Biochemist: The target is a bacterial four helix bundle protein.

Target sequence: MAKDPSRGEFRKRLYFFTLKLIEFIDQLPKDNVSQRIGDELFGSGTSVISSYIEASAATSTKEINIHTIASLKYANECKLWLALVRDSKRAKPEKVKWFLDELDDISKILADSIKK

Starting minibinder sequence: MKIDKEKFFKRVKEKLKEEGINVEDEEKKLEELTDLFLRLTEALSKPNPDKKEIDELAEKLMDVLEEFPNIGIVAEILFKVYWEFRQ

The predicted pose of the binder on its target:
Amino acid sequence: MAKDPSRGEFRKRLYFFTLKLIEFIDQLPKDNVSQRIGDELFGSGTSVISSYIEASAATSTKEINIHTIASLKYANECKLWLALVRDSKRAKPEKVKWFLDELDDISKILADSIKK
Amino acid sequence: MKIDKEKFFKRVKEKLKEEGINVEDEEKKLEELTDLFLRLTEALSKPNPDKKEIDELAEKLMDVLEEFPNIGIVAEILFKVYWEFRQ
Repeated sequence: MAKDPSRGEFRKRLYFFTLKLIEFIDQLPKDNVSQRIGDELFGSGTSVISSYIEASAATSTKEINIHTIASLKYANECKLWLALVRDSKRAKPEKVKWFLDELDDISKILADSIKK
Repeated sequence: MKIDKEKFFKRVKEKLKEEGINVEDEEKKLEELTDLFLRLTEALSKPNPDKKEIDELAEKLMDVLEEFPNIGIVAEILFKVYWEFRQ
């Protein structure tokens, strides 16, 4: 199966997103609630790219969709935790906005790639 | 922050063993994988990232990563250990 150049660019986008998310989590306050939210952000955020990579390795449409749907689910969970960070005032709104905007784009791409 | 390549490699190897992924016959590939991962993170962190360098490192990283079983778990462990070192 030949590699799709747009898939390579999307994987790099997910890599960049993930590294920026880790940097963002490092900057959260050190209280217990912030640390708990950071753990959830880390888990959901890294699962976006790990699930997508698993989809890239899959050979059947059914398996590709299963992992792509999982990646989309984690992207939506990540949005929820980021909204909680914003609404609880644990990070500057403009920093959170960047991640939410990026996840909107990521979610749309993932949703569009699910085959019926 | 600069991460010690050998410590990173050893910690990734430990985590893979904990997950039941045997990499003893693949140590050279794992060392290459962890080196490429760290080089990519450094390239992405530069003030003016070089797109050619990033594209080359990303392609090499994915080529090596695809040679491992449980590719999603391996990728996840790379990020988990990377986060440990940044704490």

Structural biologist: Every structure and outcome here is a computational prediction, unconfirmed by experiment.

Biochemist: What does K80E do in the binder's fourth helix?

Structural biologist: It brings a large predicted loss. Lys80 rests against the target's Phe42, whereas the glutamate version cannot be placed reliably on the target. Lysine's long hydrocarbon stem may suit that ring better than a shorter, negatively charged side chain. The starting design remains the incumbent, the one we build on.

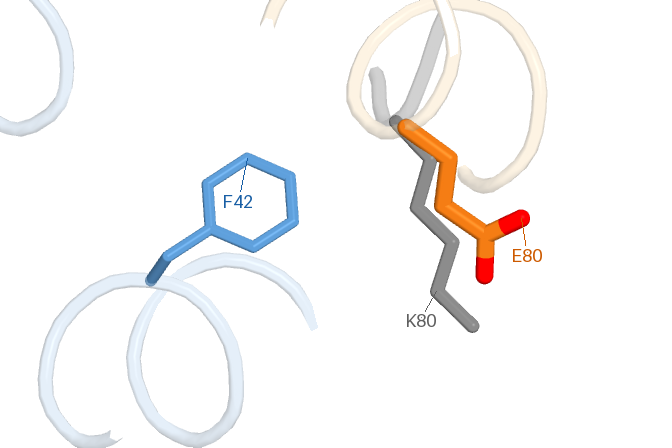
K80E beside target Phe42, with the old side chain gray, the new one orange and target residues blue. In every panel, a dashed line is a polar contact in that particular model; the discussion ignores those that don't recur across predictions.

Biochemist: And K51R, in the third helix?

Structural biologist: The prediction is essentially unchanged. Lys51 forms a salt bridge with target Glu9 while sitting near the like charge of target Lys12. Arginine keeps the bridge and avoids that close approach, but to no evident benefit, so lysine stays.

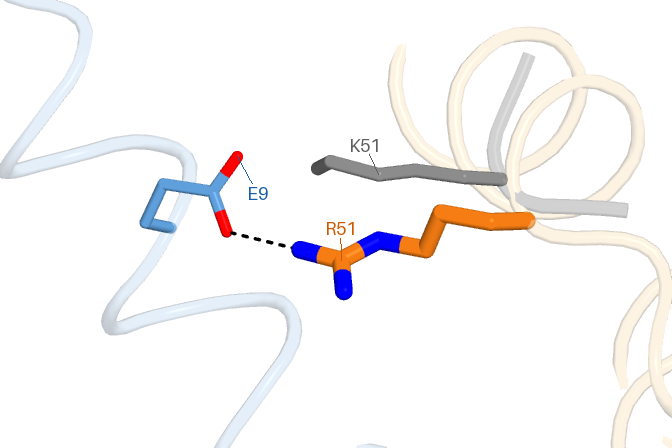
K51R with target Glu9.

Biochemist: Suppose F37Y, K51Y and R86K come together.

Structural biologist: The modelled interface deteriorates sharply, leaving no dependable binding arrangement. Binder Phe37, in the second helix, has no steady target contact beforehand, while Lys51 and the fourth helix's Arg86 pair with target Glu9 and Asp26. Disturbing those salt bridges could matter, but the blame cannot be assigned to one mutation.

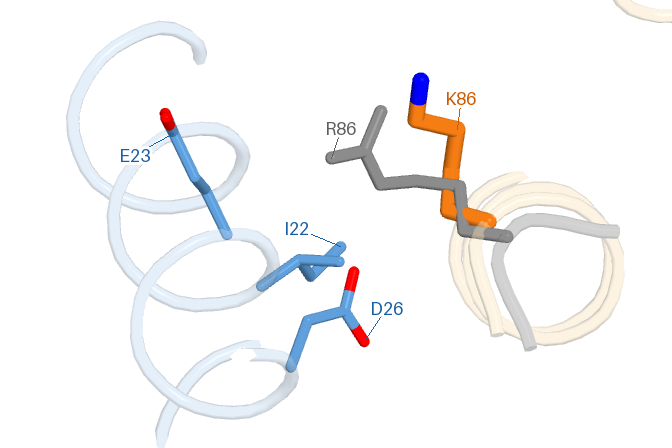
R86K, overlaid on the incumbent's pose, near target Ile22, Glu23 and Asp26.

Biochemist: What about F37M alone?

Structural biologist: It is expected to hurt, and the binder's placement becomes uncertain. Since its Phe37 has no consistent partner on the target in the incumbent, the contacts don't explain this result.

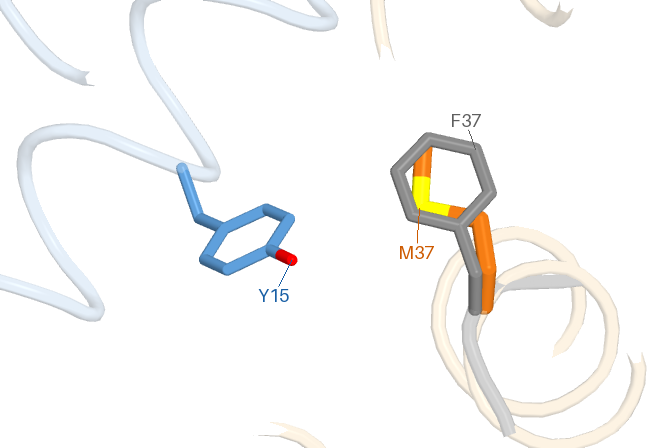
F37M, superimposed on the incumbent's pose, beside target Tyr15.

Biochemist: How does F79N fare in the fourth helix?

Structural biologist: The predicted loss is large. Binder Phe79 nestles among target Tyr15, Thr18, Leu19, Ile22, Thr46 and Ile49, and with asparagine no convincing complex emerges. A small polar amide probably leaves this largely hydrophobic patch poorly filled.

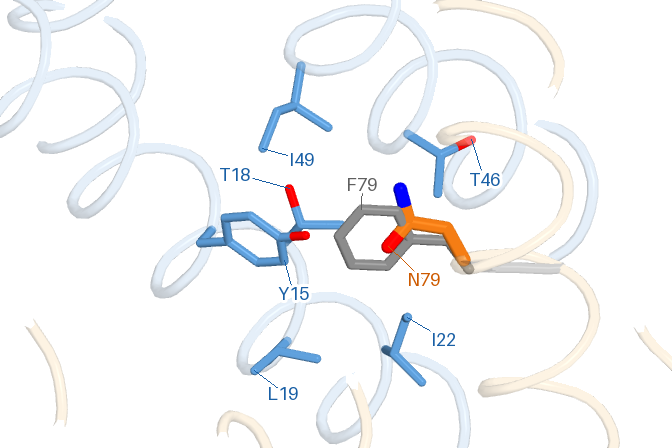
F79N, laid over the incumbent's pose, among target Tyr15, Leu19, Ile22 and Ile49.

Biochemist: And G72Y, earlier in that helix?

Structural biologist: That is expected to hurt badly. The backbone of binder Gly72 hydrogen-bonds to target Glu54, while the tyrosine candidate has no well-defined position. Glycine lets helices approach closely, so a bulky ring may simply lack room.

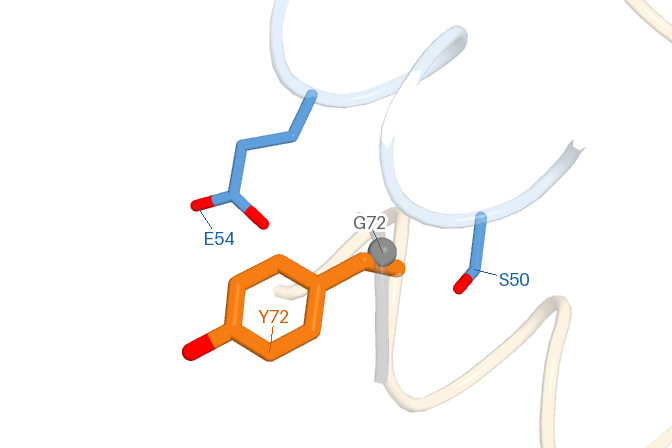
G72Y near target Ser50 and Glu54.

Biochemist: What happens with F37Y, D55E and K80Y?

Structural biologist: The modelled interface deteriorates greatly. In the incumbent, Asp55 on the third helix forms a salt bridge with target Lys12, close to the like-charged target Glu9, and binder Lys80 meets target Phe42. The candidate's contacts are too uncertain to read. Both candidates containing F37Y fare poorly, but neither isolates it.

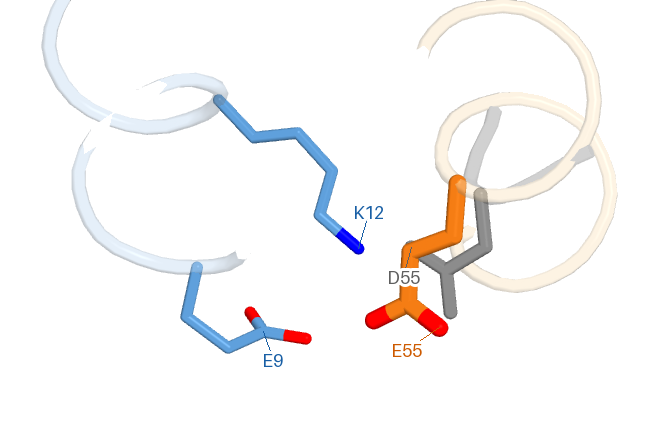
D55E, overlaid on the incumbent's pose, with target Glu9 and Lys12.

Biochemist: F79Y adds a hydroxyl to the ring. What follows?

Structural biologist: A large predicted loss, with no trustworthy fit to replace the packing of binder Phe79. Burying a hydroxyl is costly unless it has room and a hydrogen-bond partner. Together with F79N, this suggests the site prefers a nonpolar side chain, and that being aromatic is not enough.

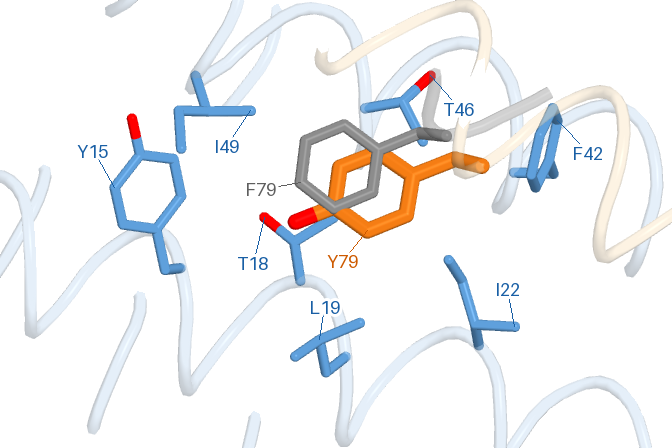
F79Y among target Tyr15, Thr18, Leu19, Ile22, Phe42, Thr46 and Ile49.

Biochemist: And R86I, near the binder's end?

Structural biologist: The modelled interface deteriorates, and the docking becomes doubtful. Isoleucine cannot reproduce the salt bridge from binder Arg86 to target Asp26, which plausibly helps secure this end of the helix.

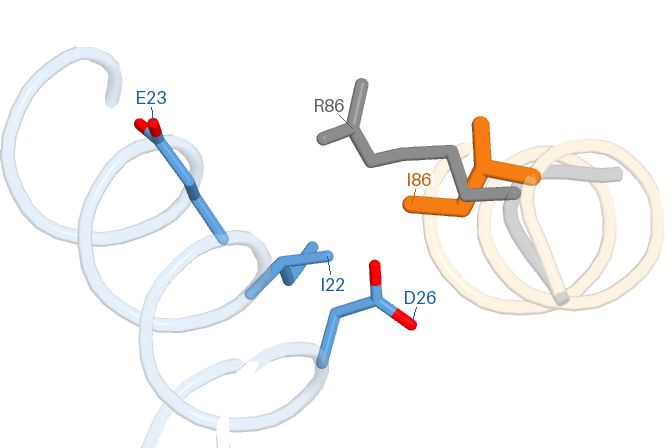
R86I near target Ile22, Glu23 and Asp26.

Biochemist: How about D55Q, E66A and Q87S together?

Structural biologist: They are expected to hurt considerably, and the starting design is still the incumbent. Its Asp55 pairs with target Lys12, its Glu66 grazes target Lys3, and its terminal Gln87 hydrogen-bonds to target Asp26. The candidate settles into no clear orientation. Weakened polar contacts may be responsible, though the individual effects are inseparable.

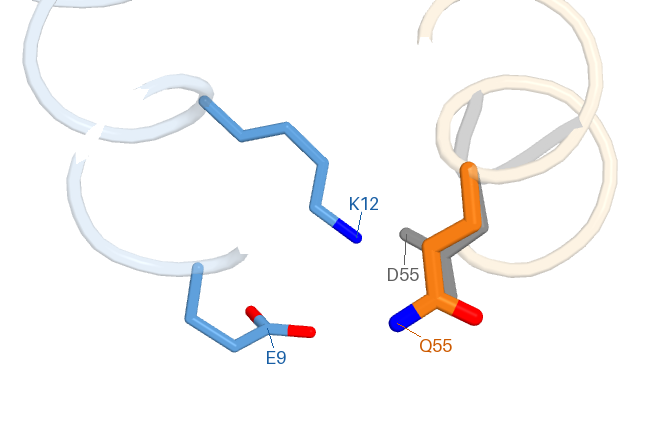
D55Q, superimposed on the incumbent's pose, with target Glu9 and Lys12.

Biochemist: What does A58F do in the third helix?

Structural biologist: It gives a large predicted gain and becomes the incumbent. Binder Ala58 touches only target Lys12, whereas phenylalanine lies against target Arg11, Lys12 and Tyr15. The ring probably fills spare space between the tyrosine and the hydrocarbon stems of the charged residues. Elsewhere, binder Glu76 gains packing and a hydrogen bond with target Ser50.

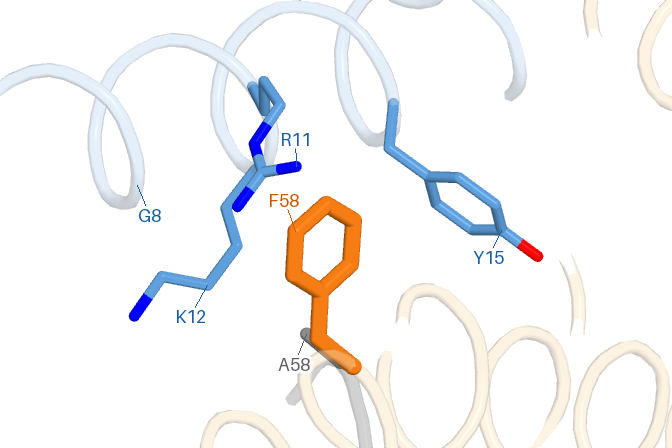
A58F with target Gly8, Arg11, Lys12 and Tyr15.

Biochemist: And E66W, further along that helix?

Structural biologist: The modelled interface deteriorates severely, so glutamate stays. In this incumbent, Glu66 forms a salt bridge with target Arg11. Tryptophan instead lies against target Ser56 and Ala57. Binder Met62 also loses its packing with Arg11, while binder Glu76 gains a hydrogen bond to target Ser47. The large ring may be nudging the binder out of its preferred fit.

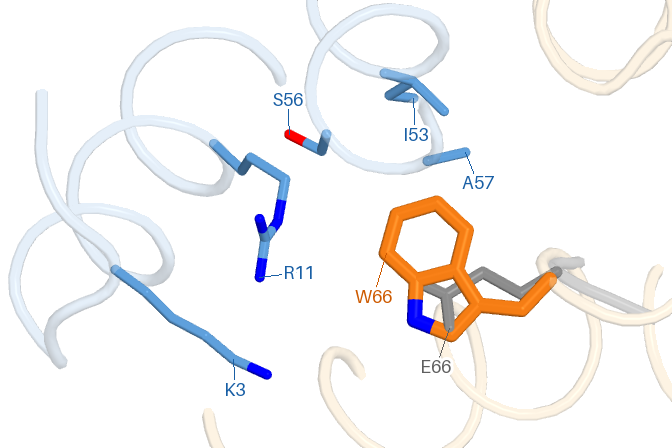
E66W near target Arg11, Ile53, Ser56 and Ala57.

Biochemist: What about L44M, in the second helix?

Structural biologist: It is expected to help, and joins A58F in the incumbent. Binder Leu44 contacts target Tyr15 and Leu19 at this stage. Methionine keeps both and reaches target Phe16, which leucine also touches in the starting design. Its longer, flexible chain seems to follow this hydrophobic surface better.

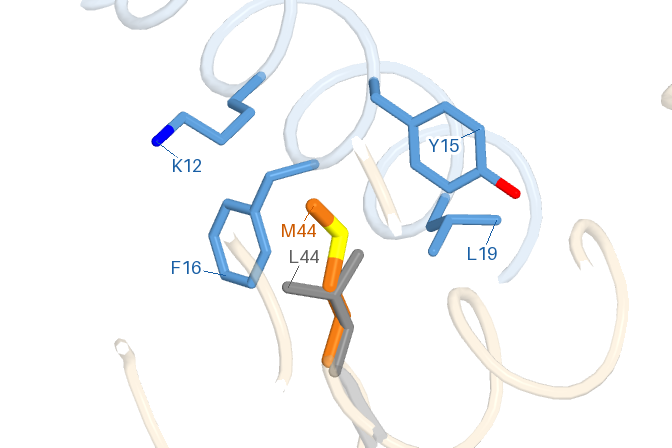
L44M beside target Tyr15, Phe16 and Leu19.

Biochemist: How does E76Q fare in the fourth helix?

Structural biologist: The modelled interface holds about level, and the mutation is not kept. Glutamine trades glutamate's contacts with target Ser50 for hydrogen bonds to target Thr46 and Ser47. Meanwhile, binder Phe79 gains contact with target Ile22, and binder Tyr82 loses target Leu19. These exchanges may roughly cancel.

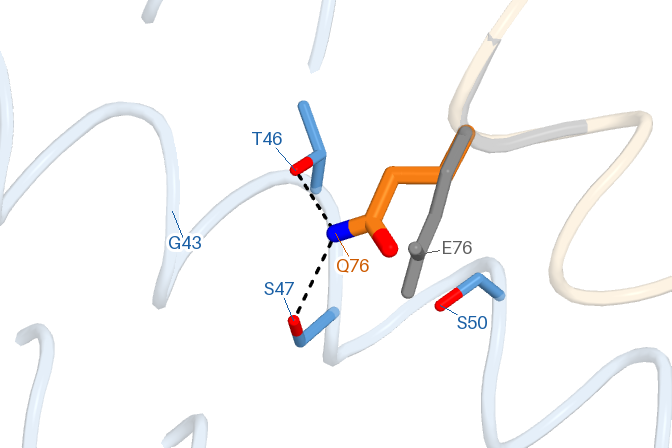
E76Q with target Thr46, Ser47 and Ser50.

Biochemist: And K15L, E66F and N70Q together?

Structural biologist: There is little predicted difference, so the incumbent stands. Binder position 15, in the first helix, has no steady target contact either way, and loop position 70 only skims target Glu54 with either side chain. Phe66 gives up the salt bridge for glancing contacts with target Arg11, Ile53 and Ser56. Unless the other mutations compensate, losing that bridge is unlikely to be the whole explanation for E66W.

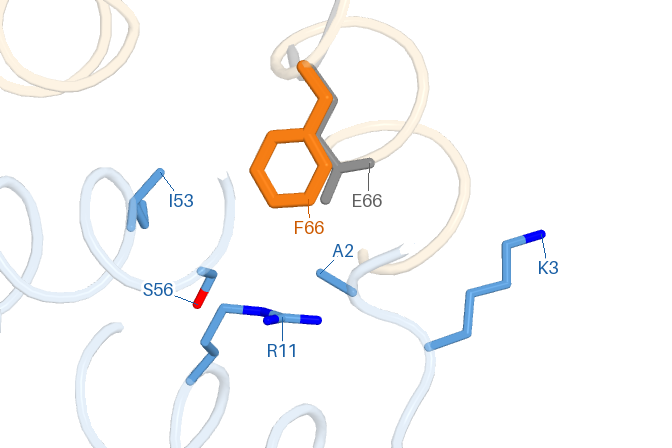
E66F near target Arg11, Ile53 and Ser56.

Biochemist: What does T41S do in the second helix?

Structural biologist: It is predicted to be about neutral, and threonine stays. Both side chains hydrogen-bond to target Tyr15 and rest against target Leu19, so threonine's extra methyl group appears to add little.

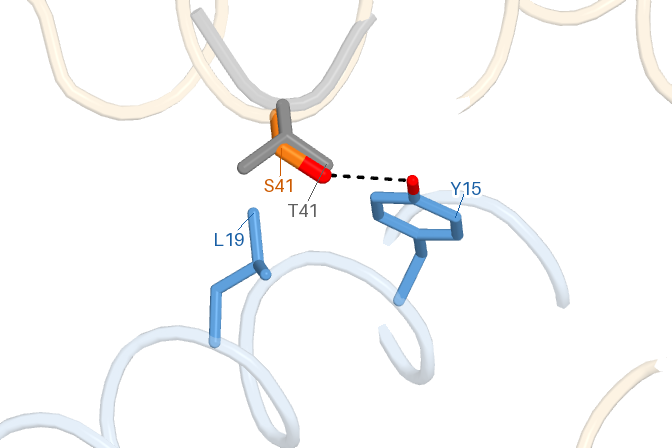
T41S beside target Tyr15 and Leu19.

Biochemist: What comes of F37V, S45M and A75L?

Structural biologist: The modelled interface improves, and all three are carried forward. In the second helix, Ser45 has no steady target contact, but Met45 reaches target Leu19 and Lys20. In the fourth, Ala75 only brushes target Ile53, while Leu75 sits against target Ile49. Binder Phe79 also gains target Ile22 and Phe42.

Some contacts go. By now binder Phe37 has packing and a backbone hydrogen bond with target Tyr15, which Val37 scarcely reaches. Binder Thr41 loses its hydrogen bond to that tyrosine, and binder Leu65 leaves target Ile53. The added hydrophobic packing plausibly outweighs these losses, but no single mutation can take the credit.

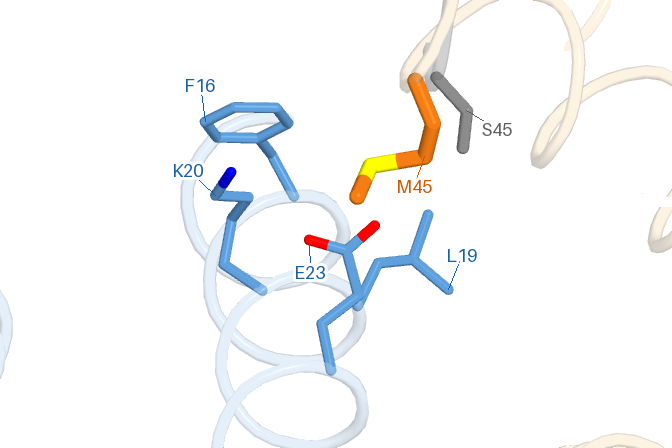
S45M with target Phe16, Leu19, Lys20 and Glu23.

Biochemist: Which design comes out best overall?

Structural biologist: The one carrying F37V, L44M, S45M, A58F and A75L. It shows a large predicted gain over the start, and its interface is modelled with confidence.

Final sequence: MKIDKEKFFKRVKEKLKEEGINVEDEEKKLEELTDLVLRLTEAMMKPNPDKKEIDELFEKLMDVLEEFPNIGIVLEILFKVYWEFRQ

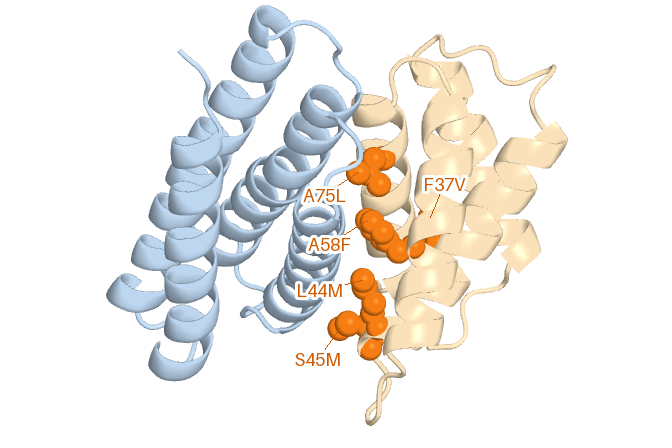
The final complex, with the target pale blue, the binder pale orange and the side chains that differ from the start as orange spheres.

Biochemist: So what does this target want from a binder?

Structural biologist: The predictions favor generous nonpolar coverage around target Tyr15, Phe16, Leu19 and Ile22. On the binder, the clearest evidence supports phenylalanine at 58 and 79 and methionine at 44. Met45 and Leu75 extend the coverage, though they are supported only as a group with Val37. Binder Leu40, Leu61 and Trp83 also pack against the target, but remain untested.

Around that core, the predictions favor keeping binder Arg86 opposite target Asp26, Lys80 against target Phe42, and a tiny Gly72 beside target Glu54. Binder positions 51 and 55 complement the charges of target Glu9 and Lys12, although their charges are never removed in isolation. There is latitude for lysine or arginine at 51, threonine or serine at 41, and glutamate or glutamine at 76.

The changes to avoid, by these predictions, are polar groups at binder position 79, bulk at 72, a negative charge at 80, tryptophan at 66, methionine at 37, and a nonpolar replacement for Arg86.